# Substitutions in a minibinder against sorbitol dehydrogenase

The target was an arthropod sorbitol dehydrogenase.

Target sequence: MAEDNITAVLYKAQDMRLEQRPIPSPGTGEVLIRIRSVGICGSDVHYWWKGRTGRFVVEAPIVLGHESSGEIVQCGPGVKHLKPGDRVAIEPGVPCRTCEHCKIGRYNICTDVQFCATPPVDGTLTRYYIHPADFCFK

Starting binder: QFDVEFSSDEKTQYIDFFDPKTGKLVMRMAQDKETGVLVMPPANENPEDEFKKAPKGQVLFNEEVKPYFQ

Backbone model:
Amino acid sequence: MAEDNITAVLYKAQDMRLEQRPIPSPGTGEVLIRIRSVGICGSDVHYWWKGRTGRFVVEAPIVLGHESSGEIVQCGPGVKHLKPGDRVAIEPGVPCRTCEHCKIGRYNICTDVQFCATPPVDGTLTRYYIHPADFCFK
Amino acid sequence: QFDVEFSSDEKTQYIDFFDPKTGKLVMRMAQDKETGVLVMPPANENPEDEFKKAPKGQVLFNEEVKPYFQ
Repeated sequence: MAEDNITAVLYKAQDMRLEQRPIPSPGTGEVLIRIRSVGICGSDVHYWWKGRTGRFVVEAPIVLGHESSGEIVQCGPGVKHLKPGDRVAIEPGVPCRTCEHCKIGRYNICTDVQFCATPPVDGTLTRYYIHPADFCFK
Repeated sequence: QFDVEFSSDEKTQYIDFFDPKTGKLVMRMAQDKETGVLVMPPANENPEDEFKKAPKGQVLFNEEVKPYFQ
């Protein structure tokens, strides 16, 4: 592998591994971010030690870390408000945009929100990370 | 929140976590590439010594990082 994308992957309770993953390419509306900072909180620790937090169970390998920031490396098609070199904060919760709450504009109570580092959604403890541009903020 | 740095040398892969206010290394994840053993040594210790002492799969927190994992 010529690429250096070190990623912390939790396979099950107490089974953390550092792995080299390919550097991903951003699709339409997405950006590739070089991670510069990561928040680790109680839920990340619970996943690490117990394999679960509340009803969320680690059933497949997952990357932890959710509150984060970084530098835009590449923008996918259609991204106009961000450019390479921009420093951004990453919003970890991405609403589904299709549930009843999202359809009426109530994204904050989305029942199908995808949060970084909440199974099965990978978090930000990786060198390079893909995120929707609309949820990256200068 | 921690500033993070990802790095590697011939033998070891690292993820380092720094206090953004002081710039000091707070926590390090270190993995021996040959054996796959992962440790979190105290910030000022050589991970090679910890690889020799650690049981397979053991994760060691230093006392300086415990408050961050409450």

Every structure and binding effect described here was a computational prediction, not a measurement.

## Variant 1

V4E with F6D ranked lower than the starting binder. On the binder's first strand, V4 had paired backbones with target R36, and F6 had nestled against target I6, L125, T126 and R127. The variant could not be placed reliably, perhaps because carboxylates suited this partly nonpolar surface poorly.

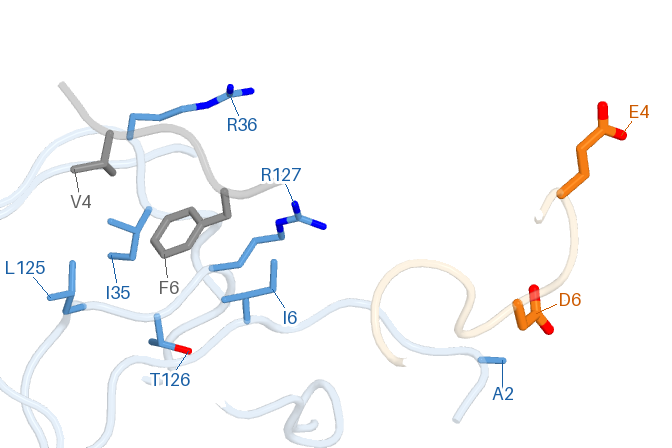
V4E and F6D overlaid on the earlier pose near target I6, R36 and L125, with old side chains gray, new ones orange and target residues blue. Each close-up shows one of several predicted models, with close polar atoms joined by dashes; the text counts only contacts that most of the models share.

## Variant 2

F6N, F17Y and F61Q together were predicted to diminish binding. Besides F6, the binder gave up F17, which had touched target L125, and F61, which had met target W48 and W49. Each replacement was more polar, and the modelled complex became uncertain.

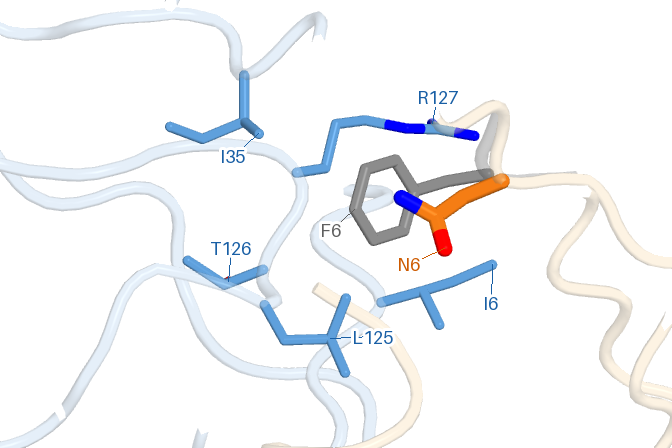
F6N overlaid on the earlier pose beside target I6, L125 and R127.

## Variant 3

E5D, E50L and F51A left the ranking about level and were not kept. None of these positions, on the binder's first strand and first helix, engaged the target consistently before or after, which probably explained the tolerance.

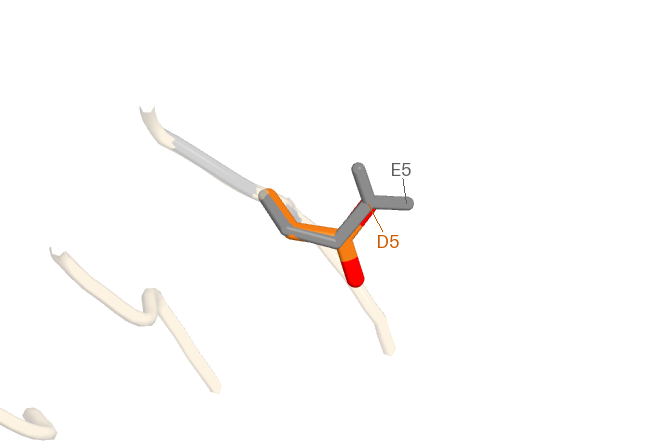
E5D, with no target residue near enough to draw.

## Variant 4

The pair M29S and Q31M ranked lower. On the binder's third strand, M29 had reached target L18 and W48, while Q31 had touched target L18. Serine may have been too short to fill methionine's space, but no dependable structure emerged to test this.

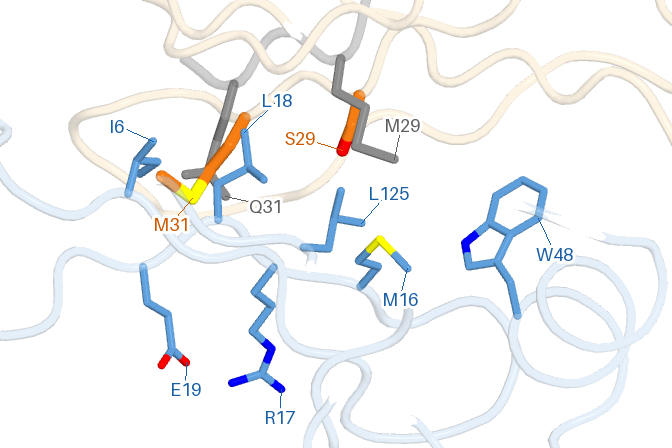
M29S and Q31M near target R17, L18 and W48.

## Variant 5

I15V with Q31E made little difference to predicted binding, so the starting binder remained the running best. The smaller valine, on the second strand, kept target L18 but lost target I6 and L125. Binder E31 added a hydrogen bond to the backbone of target L18, possibly offsetting that loss.

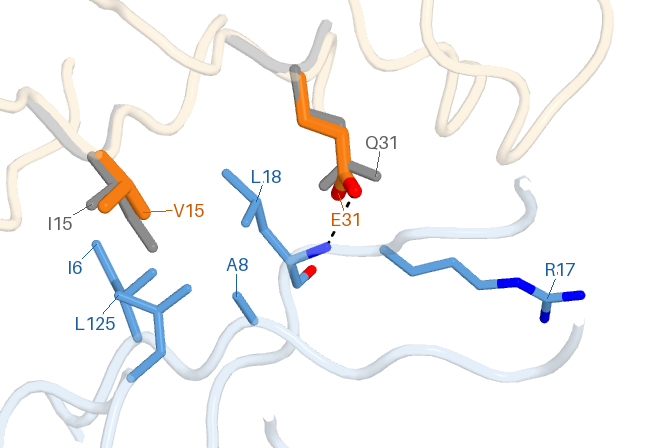
I15V and Q31E beside target I6, L18 and L125.

## Variant 6

A lower ranking followed Q13R, F17I and F69D. Binder Q13 had hydrogen-bonded to target Q20, F17 had touched target L125, and F69, in the second helix, had rested against target I40, V45 and W48. Aspartate seemed ill suited to that last, hydrophobic patch, although the variant's placement was too doubtful to assign blame.

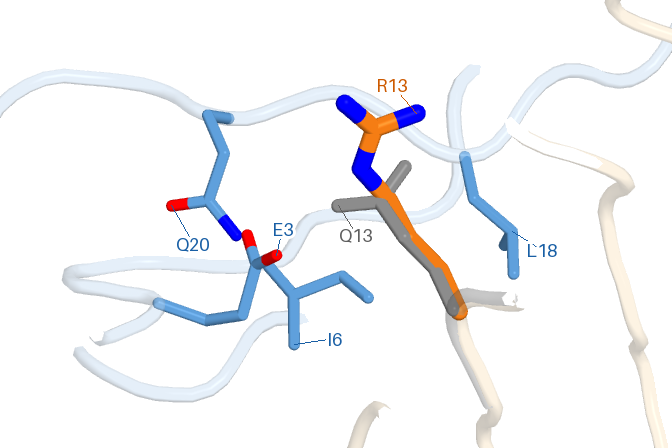
Q13R near target I6, L18 and Q20.

## Variant 7

Q13M with V59N ranked higher and became the running best. On the second strand, methionine traded a hydrogen bond with target Q20 for close contact with target I6, L18 and Q20. Position 59, on the fifth strand, lost its contact with target W48. The new hydrophobic packing was the likelier benefit, though neither substitution was tested alone.

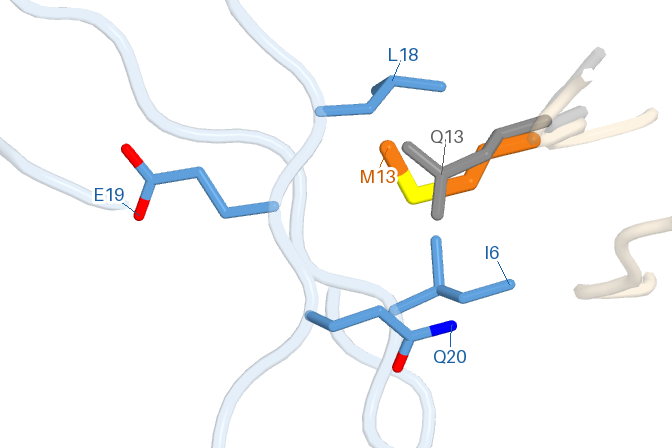
Q13M against target I6, L18 and Q20.

## Variant 8

F6Y, M13S and Q31M were predicted to diminish binding sharply, and no trustworthy complex was obtained. The variant added a hydroxyl to the binder ring lying against target I6 and L125, shortened the newly gained methionine, and removed the glutamine that had hydrogen-bonded to target L18's backbone. Any of these could have mattered.

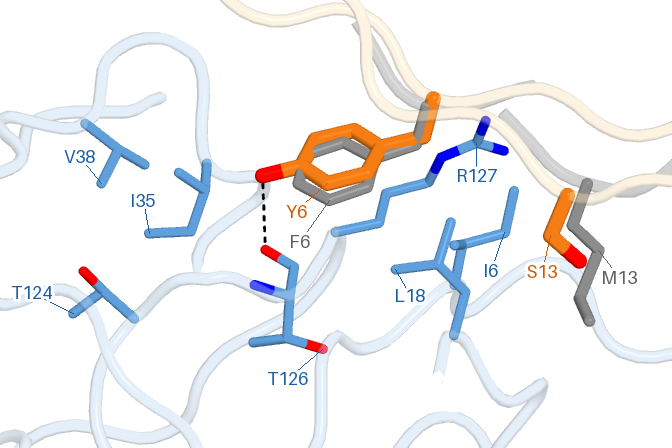
F6Y and M13S near target I6, L18, I35 and R127.

## Variant 9

P41V, A54L and F61M ranked far higher, and this variant became the running best. Binder positions 41 and 54 had no lasting contact with the target before or after. On the fifth strand, F61 had touched only target W49 in the previous best, whereas M61 met target V45, W48 and W49.

Binder L38 also gained target W48, and binder N59 now touched target Q14 and hydrogen-bonded to the backbone of target D15. Flexible methionine may have fitted the target helix better than a rigid ring, but indirect effects of the other substitutions could not be excluded.

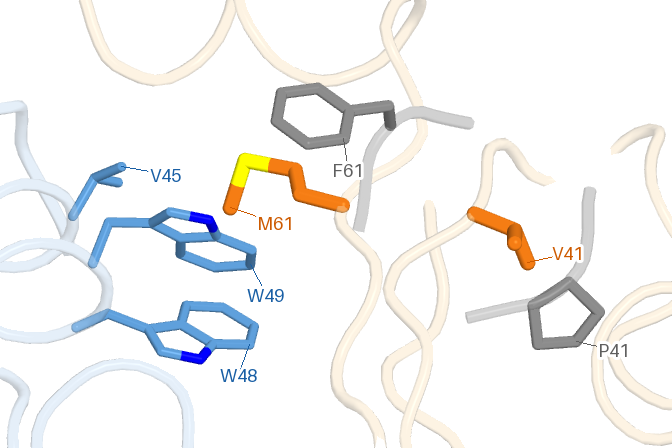
F61M and P41V, with target V45, W48 and W49.

## Variant 10

With F2L, Q31F and L38F, the ranking scarcely moved, and the running best stood. Binder L2 kept the backbone hydrogen bond to target V38, an interaction needing no particular side chain. Binder F31 still touched target R17 and L18, though without glutamine's hydrogen bond. On the fourth strand, F38 preserved leucine's contacts, suggesting room for a larger hydrophobe.

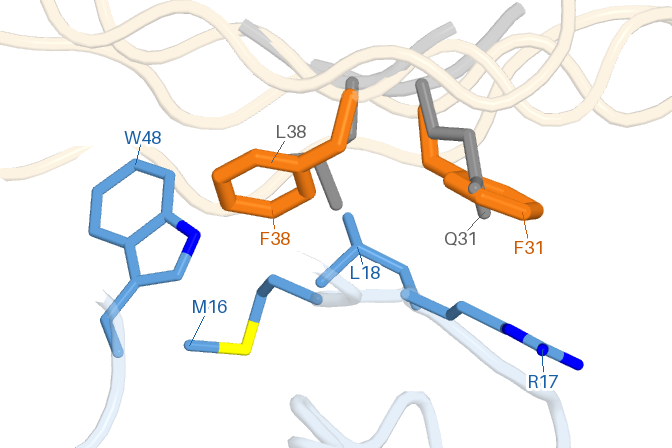
Q31F and L38F beside target M16, R17, L18 and W48.

## Variant 11

F6Y, I15Y and F69Y ranked far lower. The original binder residues had covered nonpolar surfaces: F6 and I15 around target L125, and F69 at target I40, C41 and V45. Tyrosine's extra bulk and hydroxyl may have fitted poorly, but the variant's position on the target was unresolved.

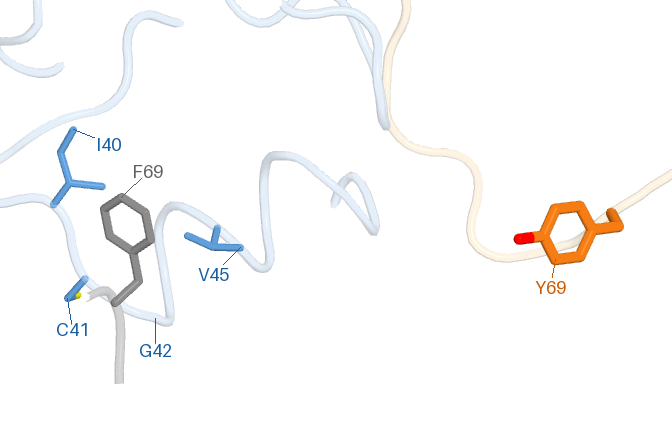
F69Y overlaid on the earlier pose near target I40, C41, G42 and V45.

## Variant 12

E5D with N59Q was predicted to diminish binding. In the running best, binder E5 formed a salt bridge with target R34, which the shorter aspartate lost. E5D had been tolerated in variant 3, when there was no such bridge to lose. The longer Q59 kept hydrogen bonds to target W48 and the backbone of target M16, but lost the one to target D15. Side-chain length plausibly mattered at both sites.

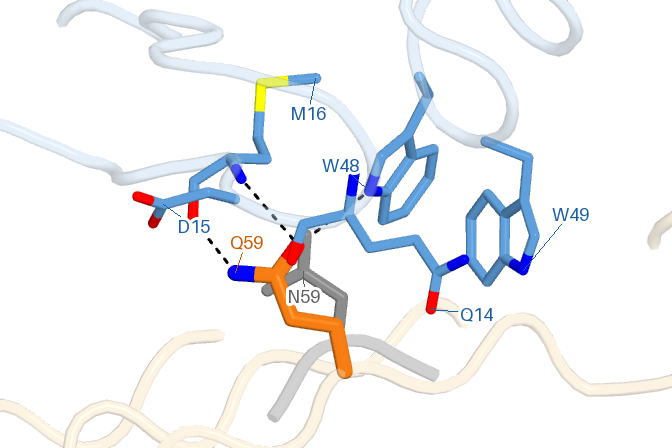
N59Q among target Q14, D15, M16 and W48.

## Variant 13

The ranking fell far lower with S7Y, S8V and N59W. On the first strand, position 7 still only grazed the target, while V8 made firmer contact with target I6. Binder W59 touched target W48 and W49 and hydrogen-bonded to target Q14's backbone, but gave up asparagine's bonds to target D15, M16 and W48. That loss seemed the likeliest cost.

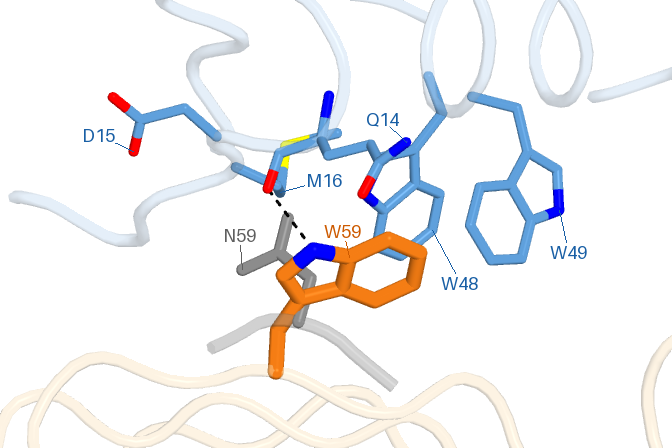
N59W near target Q14, D15, M16, W48 and W49.

## Variant 14

L38D and F69W were predicted to diminish binding greatly. Binder L38 had lain against target M16, R17, L18 and W48, and aspartate retained none of this. Binder W69 left the patch around target I40 and V45 for target F56, F115 and T118, and the binder sat differently. Charge at one hydrophobic site and excess bulk at another may both have contributed.

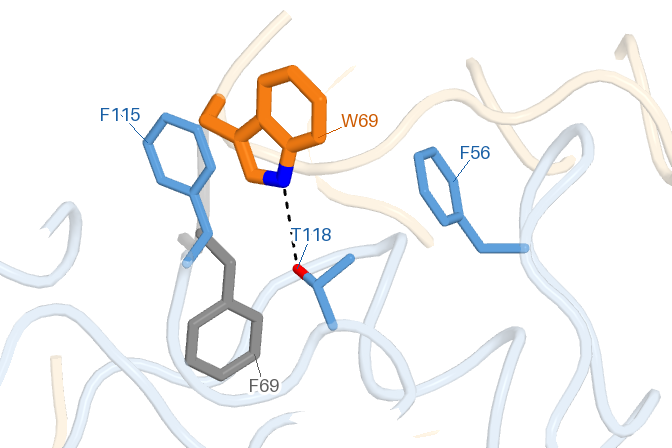
F69W near target F56, F115 and T118, with the old binder overlaid on the new pose.

## Variant 15

Q1Y, E5Q and M61R ranked far below the running best. At the binder's N-terminus, tyrosine touched target G39 and E67 but lost glutamine's hydrogen bond to the latter's backbone. Neutral Q5 lost the salt bridge to target R34. Charged R61 abandoned target V45, W48 and W49, consistent with that surface preferring a nonpolar partner.

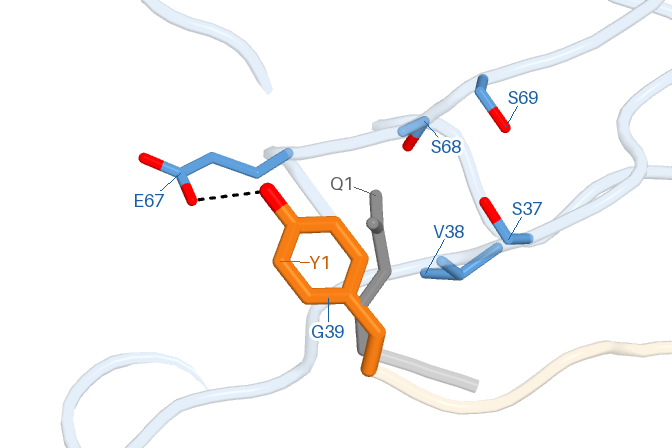
Q1Y near target S37, V38, G39 and E67.

## Variant 16

F6E with L38N also ranked far lower. Binder E6 gained salt bridges to target R34 and R127 but lost target L125 and T126. Binder N38 hydrogen-bonded to target L18's backbone but lost target M16 and W48, and binder N59 lost its bonds to the target backbone. The new polar interactions apparently did not repay these losses.

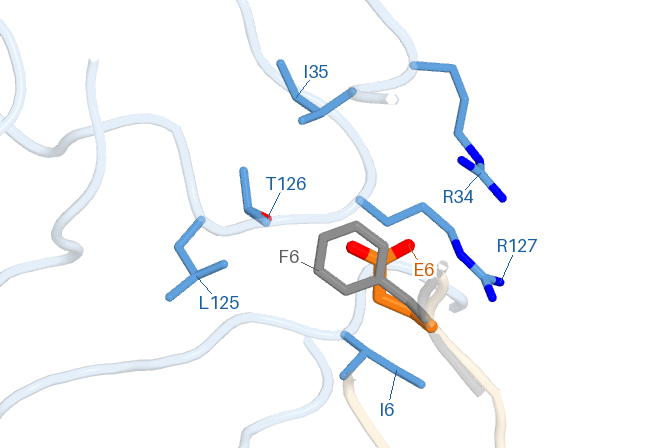
F6E among target I6, R34, L125 and R127.

## What the predictions favored

Variant 9 was the overall best, carrying Q13M, P41V, A54L, V59N and F61M. It ranked far higher than the start, with a confidently modelled interface.

Final binder: QFDVEFSSDEKTMYIDFFDPKTGKLVMRMAQDKETGVLVMVPANENPEDEFKKLPKGQNLMNEEVKPYFQ

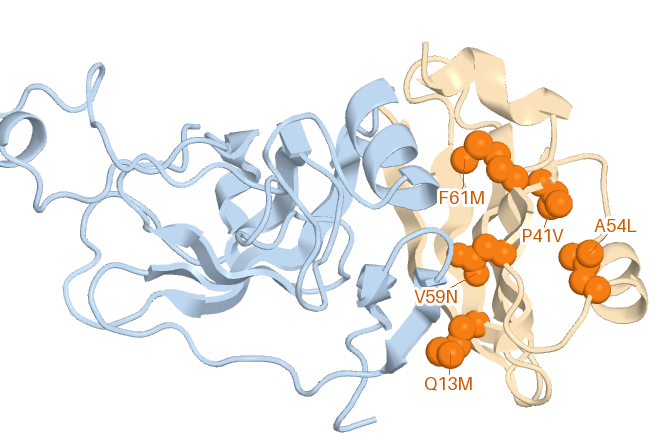
The final complex, with the target pale blue, the binder pale orange and side chains differing from the start as orange spheres.

The predictions favored a binder whose first strand paired, through positions 2 and 4, with the backbone of target V38 and R36, supported by broad hydrophobic contact. Binder F6 covered target I6 and L125, while M13, I15, M29 and L38 gathered around target L18. Binder M61 and F69 covered the patch around target V45. The favored polar groups were binder E5, reaching target R34, and N59, hydrogen-bonding to target D15, M16 and W48.

Because substitutions always came in groups, individual preferences remained inferences. Leucine at binder position 2, valine at 15, glutamate or phenylalanine at 31, and phenylalanine at 38 appeared tolerated. The predictions argued against polar or charged residues at 6, 38, 61 and 69, tyrosine at 6, 15 or 69, tryptophan at 69, and anything larger than asparagine at 59.